The target is a Tsi6 domain-containing protein from Nitrospirillum.

Target sequence: MSDDDDVHEGVIVPDLIRDALARCRRLREQWPDIATFASVHRQLDYLLKVATDPVADRSRLTDIVIGVQAAREVETIDPDLADLLHTINAWANAWAERLATLK

Starting minibinder sequence: MLKKIYKQFRRKISEAVRNDDLEEFEKILDKYIKKFKKAAKEAGTKAAEELANFYISGAKNIEEQFKKYLSGEYAKKAKEDPEFSISN

In silico complex, binder last:
Amino acid sequence: MSDDDDVHEGVIVPDLIRDALARCRRLREQWPDIATFASVHRQLDYLLKVATDPVADRSRLTDIVIGVQAAREVETIDPDLADLLHTINAWANAWAERLATLK
Amino acid sequence: MLKKIYKQFRRKISEAVRNDDLEEFEKILDKYIKKFKKAAKEAGTKAAEELANFYISGAKNIEEQFKKYLSGEYAKKAKEDPEFSISN
Repeated sequence: MSDDDDVHEGVIVPDLIRDALARCRRLREQWPDIATFASVHRQLDYLLKVATDPVADRSRLTDIVIGVQAAREVETIDPDLADLLHTINAWANAWAERLATLK
Repeated sequence: MLKKIYKQFRRKISEAVRNDDLEEFEKILDKYIKKFKKAAKEAGTKAAEELANFYISGAKNIEEQFKKYLSGEYAKKAKEDPEFSISN
């Protein structure tokens, strides 16, 4: 049976993003000079707004790059964060696709 | 089941992405698209089909990001908008 906190029909539980933020914050404390973790953190902040605020600016969803960042730079350091980032990336892509069809 | 397949996909592509190997990435992607479709067919529900399509679309989106990374598009974009940047 699927885990209840999975992305379902393109909807994400905001607590998943908050978990990723907490993990990313710890990585930033440990490696403050690695720009990738700061970049991931800023993107997650944006995505949390999208997930929780009905009037959030959604025009930047197509600019999200956390999928390639997770695969390239996070997987070997924190694979659990990489898994979260990939799940969140899939949700962001699904939302961007829905917006593209609405025009 | 579909979630587990997506985790396997994500871990399988990581080395190809670190090695800048798009050809290997696409080979893995083709394999996992077939796995997602097979798993959805075996489950036999509309919910499983929709979830598989969601993961397939997400996997293709990672390919798009990887191609933009390889082309240098993100390095140029980082100068214009540092919020959404990636190291090269």

All structures and effects described here are computed, from predicted complexes assessed at their binding interface, and none is measured.

## Step 1: position 61

The binder mutation N to L at position 61 greatly diminishes predicted binding. In helix 3, N61 hydrogen bonds to the target's N89 and N93. Leucine touches both but cannot make those bonds, and a salt bridge from binder R11 to target D83 also disappears. This polar patch probably needs a polar partner, and N61 stays.

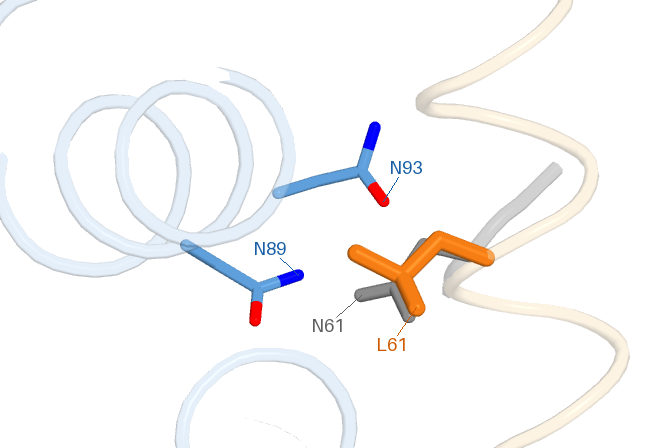
N to L at position 61 beside target N89 and N93, with the old side chain in gray, the new one in orange and target residues in blue. In every panel, a dashed line is a polar contact in that particular model; the text follows the consensus of the predictions, so the two can differ.

## Step 2: position 58

Changing G to A at position 58 should make binding tighter. The glycine, in helix 3, only grazes target N89, A90 and N93, whereas alanine rests against A90. Its methyl group plausibly fills a small gap, and alanine also favors a helix more than glycine does. A58 joins the parent sequence, the best design so far, on which each new step builds.

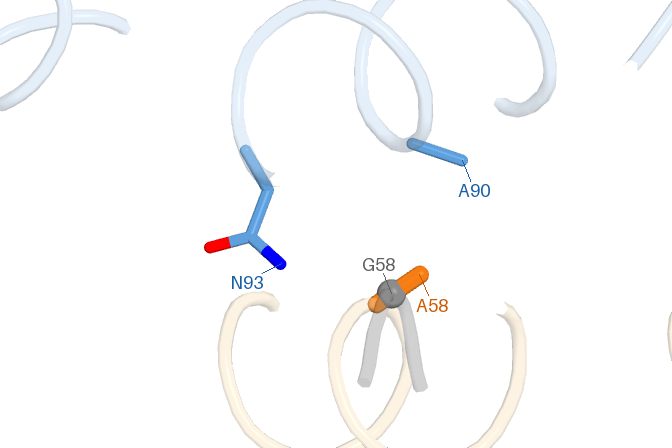
G to A at position 58, with target A90 and N93.

## Step 3: positions 65 and 84

The variant with Q to E at position 65 and F to W at position 84 is compared with the parent sequence, and its predicted binding is judged worse. Binder Q65, in helix 3, hydrogen bonds to target N89 and the backbone of I64, G67 and V68. Glutamate loses the I64 bond, probably because it lacks the amide's hydrogen donor.

In the binder's loop, W84 keeps the phenylalanine's contacts and adds target D63. Elsewhere, binder N61 loses its bond to target N89, and binder E83 its salt bridge to target R60. Neither mutation can be blamed alone, and both are dropped.

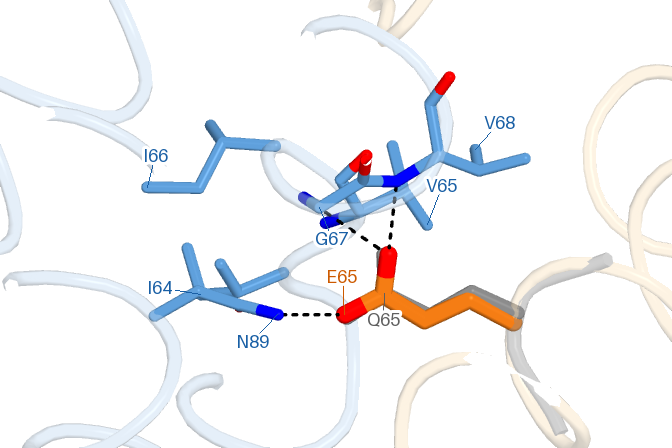
Q to E at position 65, with target I64 through V68 and N89.

## Step 4: positions 54 and 69

The variant with F to Y at position 54 and Y to R at position 69 should bind more tightly than the parent sequence. Both sit in helix 3. Y54 keeps a ring against target A90 and A94 and adds a hydrogen bond to the backbone of W91. R69 gives up a hydrogen bond to target R72 and lies against it despite their like charges, but gains a salt bridge to target E73. Either mutation could supply the benefit, and both are carried forward.

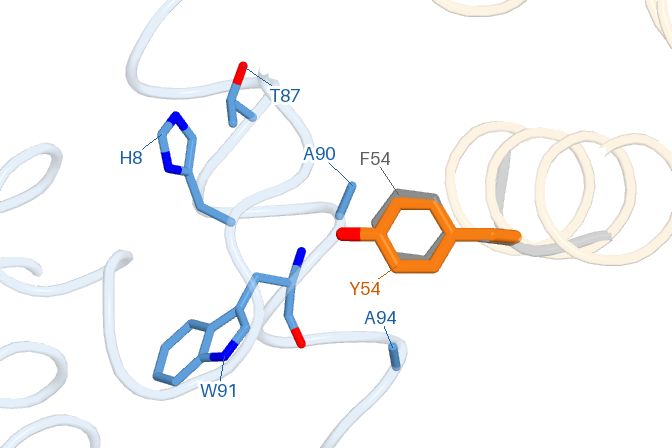
F to Y at position 54, with target H8, T87, A90, W91 and A94.

## Step 5: position 77

With K to N at position 77, predicted binding is preserved. The lysine, in helix 4, forms a salt bridge with target D63, while the shorter, neutral asparagine finds no lasting partner. The bridge seems to contribute little, as is common when water competes for the charges. The parent sequence keeps K77.

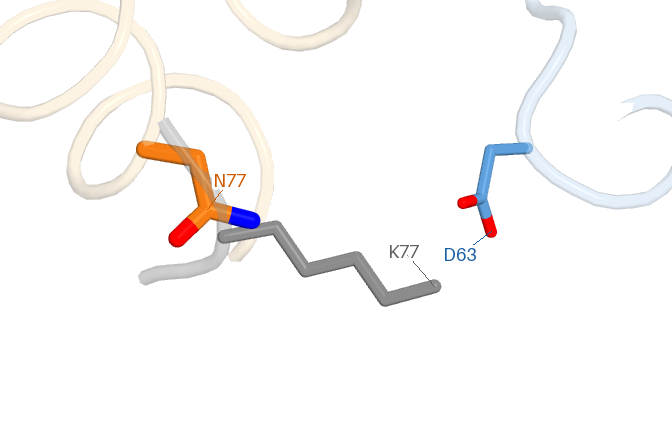
K to N at position 77, with target D63.

## Step 6: positions 62 and 83

Introducing I to V at position 62 and E to A at position 83 should make binding no different. In helix 3, valine sits against target G67 just as isoleucine does. Loop residue E83 only brushes target R42 and R60, and alanine still brushes R42. Binder L51 gains a contact with target V7. Apparently little of value is trimmed away, but neither mutation is adopted.

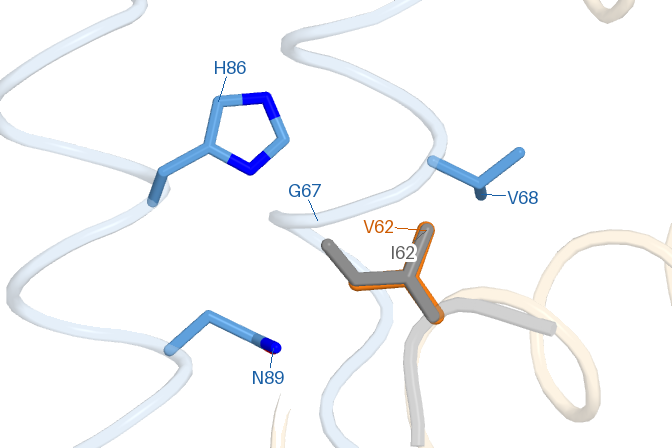
I to V at position 62, with target G67, V68, H86 and N89.

## Step 7: position 17

The V to L mutation at position 17 is set against the parent sequence, and its modelled binding is far worse. Both residues, in helix 1, contact target A71 and R72 and bond to R72 through their backbone. Elsewhere, binder F66 loses target V68, while binder R10 and I13 gain contacts. These shifts do not clearly explain so large a loss, though the longer leucine may disturb how the helices seat. V17 stays.

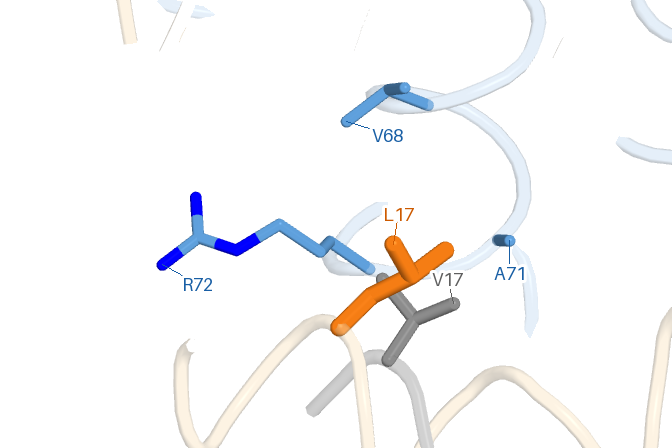
V to L at position 17, with target V68, A71 and R72.

## Step 8: position 54

The variant with Y to L at position 54 should bind far less tightly than the parent sequence. Leucine touches target V7 but gives up both the packing against A90 and A94 and the hydrogen bond to W91. Hydrophobicity alone seems insufficient here, perhaps because a flat ring covers the two small alanines better than a branched chain can. Y54 is retained.

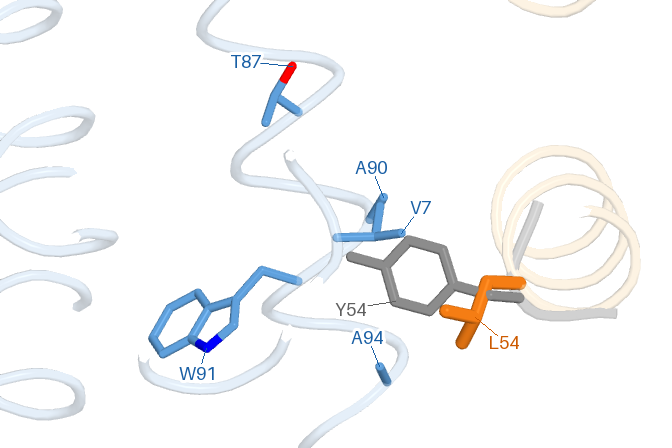
Y to L at position 54, with target V7, T87, A90, W91 and A94.

## Step 9: positions 65 and 82

With Q to E at position 65 and P to K at position 82, predicted binding is sharply diminished. The variant cannot be placed reliably on the target, so its contacts cannot be read. Binder P82 has no regular target partner, although it may stiffen its loop. Both variants containing E65 fare poorly, which casts suspicion on glutamate without isolating it. Both mutations are discarded.

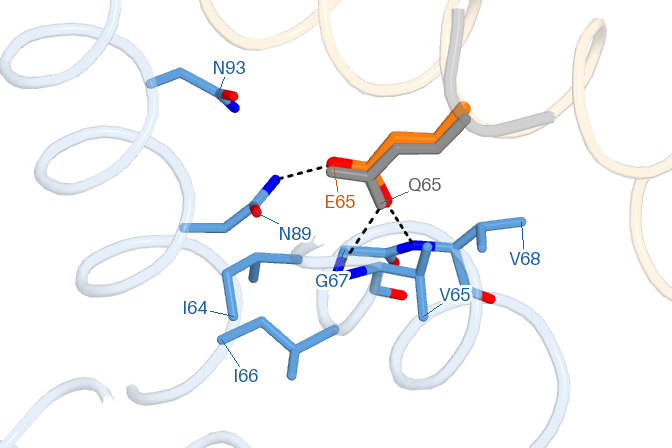
Q to E at position 65, with target I64 through V68, N89 and N93.

## Step 10: position 54

Changing Y to D at position 54 should make binding much weaker. Aspartate loses the tyrosine's contacts with target A90, W91 and A94 and makes no stable replacements. It is probably too short and too polar for this surface. A hydrogen bond gained between binder N61 and target N93 does not compensate, and Y54 stays.

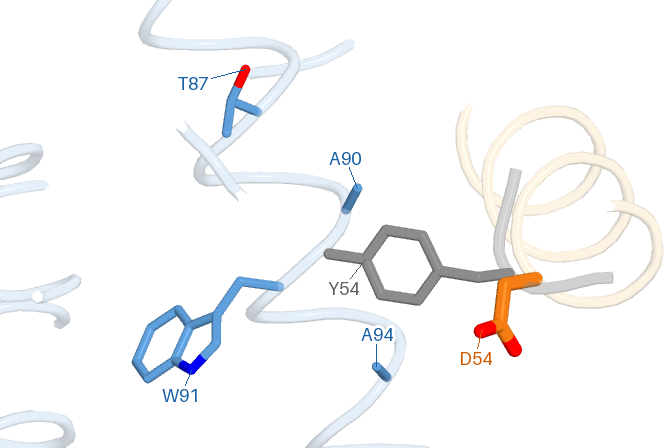
Y to D at position 54, with target T87, A90, W91 and A94.

## Step 11: position 3

The K to R mutation at position 3 is compared with the parent sequence, and its computed binding is judged equivalent. In this comparison K3, early in helix 1, has no persistent target contact, while arginine lies against target H8 and hydrogen bonds to it. Contacts near the target's possibly mobile N-terminus may be worth little. K3 remains.

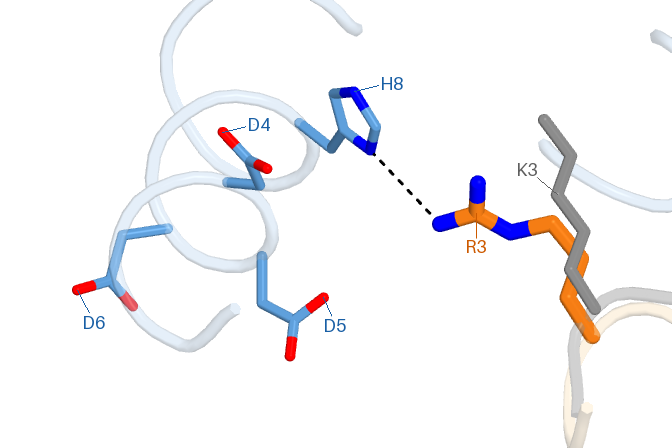
K to R at position 3, with target D4, D5, D6 and H8.

## Step 12: position 83

The variant with E to Y at position 83 should bind about as well as the parent sequence. Tyrosine turns the loop's glancing contact with target R42 into real packing, while binder D20 loses a salt bridge to target R72. The changes may cancel, or both may be minor. Together with step 6, this suggests a tolerant position. E83 is kept.

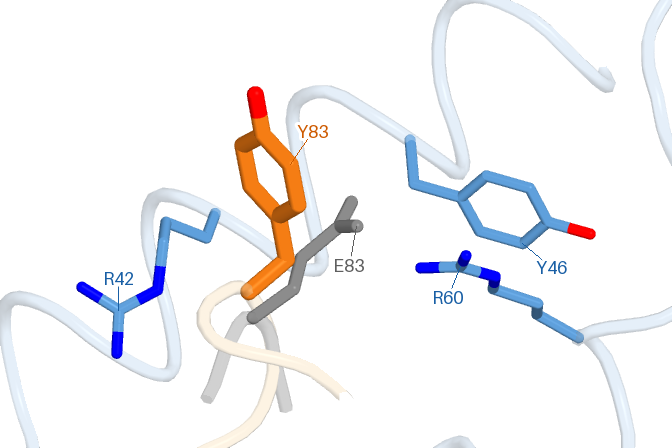
E to Y at position 83, with target R42, Y46 and R60.

## Step 13: position 54

With Y to W at position 54, predicted binding is diminished. Tryptophan still covers target A90 and A94 and also packs against V7, H8 and W91, but its hydrogen bond goes to the backbone of V7 instead of W91. The loss is smaller than with leucine or aspartate, suggesting that the site favors an aromatic ring and that tyrosine has the better shape. The parent sequence is unchanged.

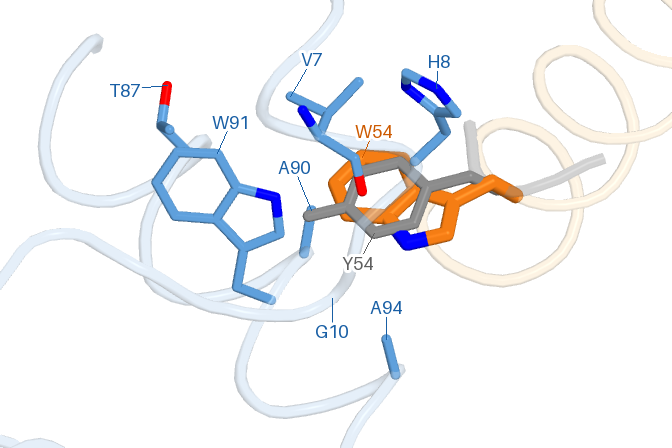
Y to W at position 54, with target residues including V7, H8, A90, W91 and A94.

## Step 14: position 10

Changing R to Y at position 10 should make binding tighter. In helix 1, arginine lies against target D83 and H86 and forms a salt bridge with D83. Tyrosine keeps both neighbors and replaces the bridge with a hydrogen bond, while binder S14 gains packing against target A71. A rigid ring may fit here better than a flexible charged chain while still offering D83 a partner. Y10 enters the parent sequence.

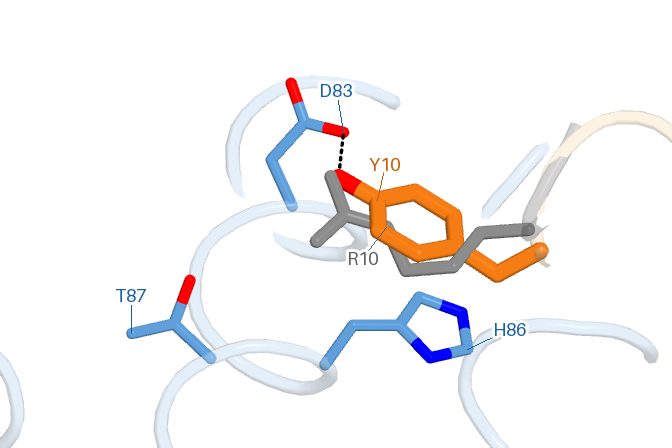
R to Y at position 10, with target D83, H86 and T87.

## Step 15: position 85

The S to K mutation at position 85 is weighed against the parent sequence, and its predicted binding comes out about equal. The backbone of this loop serine bonds to target S39 and R42, and lysine keeps only the R42 bond. Nearby, binder E83 and F84 each lose a contact, while binder I86 gains target Q43. The loop seems able to adjust at little cost. S85 stays.

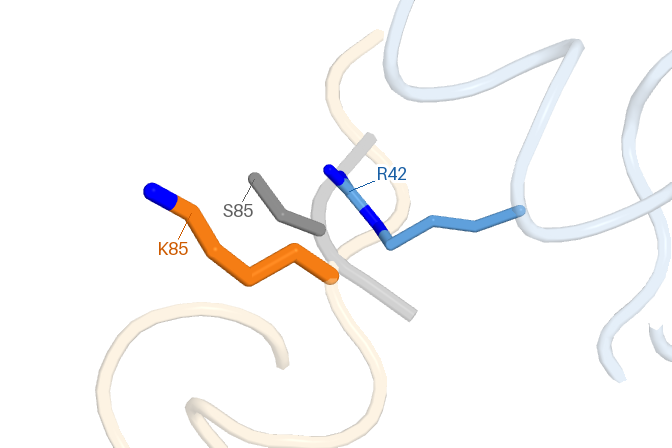
S to K at position 85, with target R42.

## Step 16: position 86

The variant with I to T at position 86 should bind about as well as the parent sequence. The smaller, more polar threonine loses the isoleucine's hydrophobic contact with target V65, and a salt bridge between binder K3 and target D5 also goes. Neither the loop contact nor the bridge appears essential. The mutation is not adopted.

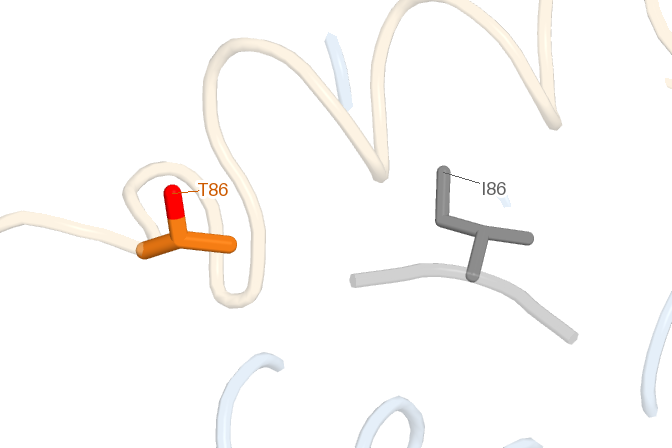
I to T at position 86, with the old binder overlaid on the new pose and no target residue near enough to draw.

## What the predictions favor

The best design overall comes from step 14: MLKKIYKQFYRKISEAVRNDDLEEFEKILDKYIKKFKKAAKEAGTKAAEELANYYISAAKNIEEQFKKRLSGEYAKKAKEDPEFSISN

It carries R to Y at position 10, F to Y at position 54, G to A at position 58 and Y to R at position 69. Its interface is modelled with confidence, and its predicted binding is far better than that of the starting design.

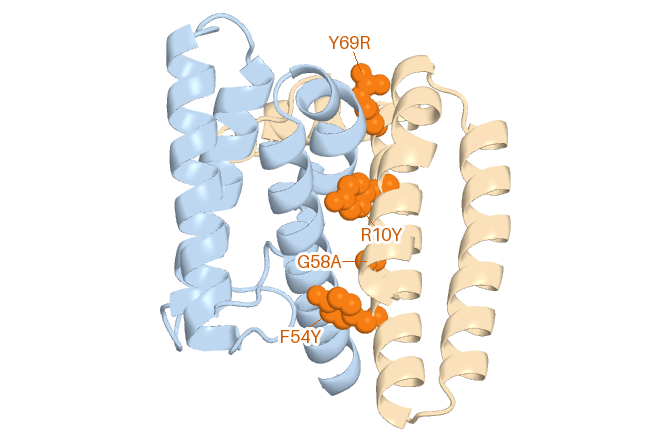
The final complex, with the target in pale blue, the binder in pale orange and side chains that differ from the start as orange spheres.

The predictions favor a close fit from binder helices 1 and 3. Along the target helix running from D83 to A94, they prefer tyrosines at binder positions 10 and 54, each combining ring packing with a hydrogen bond, alongside a small alanine at 58 and a polar asparagine at 61. A compact valine at 17 suits target A71 and R72, and glutamine at 65 appears to suit the target backbone from I64 to V68. Binder R69 is less certain, since it is never tested alone and its bridge to target E73 is absent from the final model.

The predictions argue against leucine at binder positions 17, 54 or 61, aspartate or tryptophan at 54, and probably glutamate at 65. Positions 3, 62, 77, 83, 85 and 86 tolerate the mutations tried without improving, so a contact gained or lost there says little by itself about predicted binding.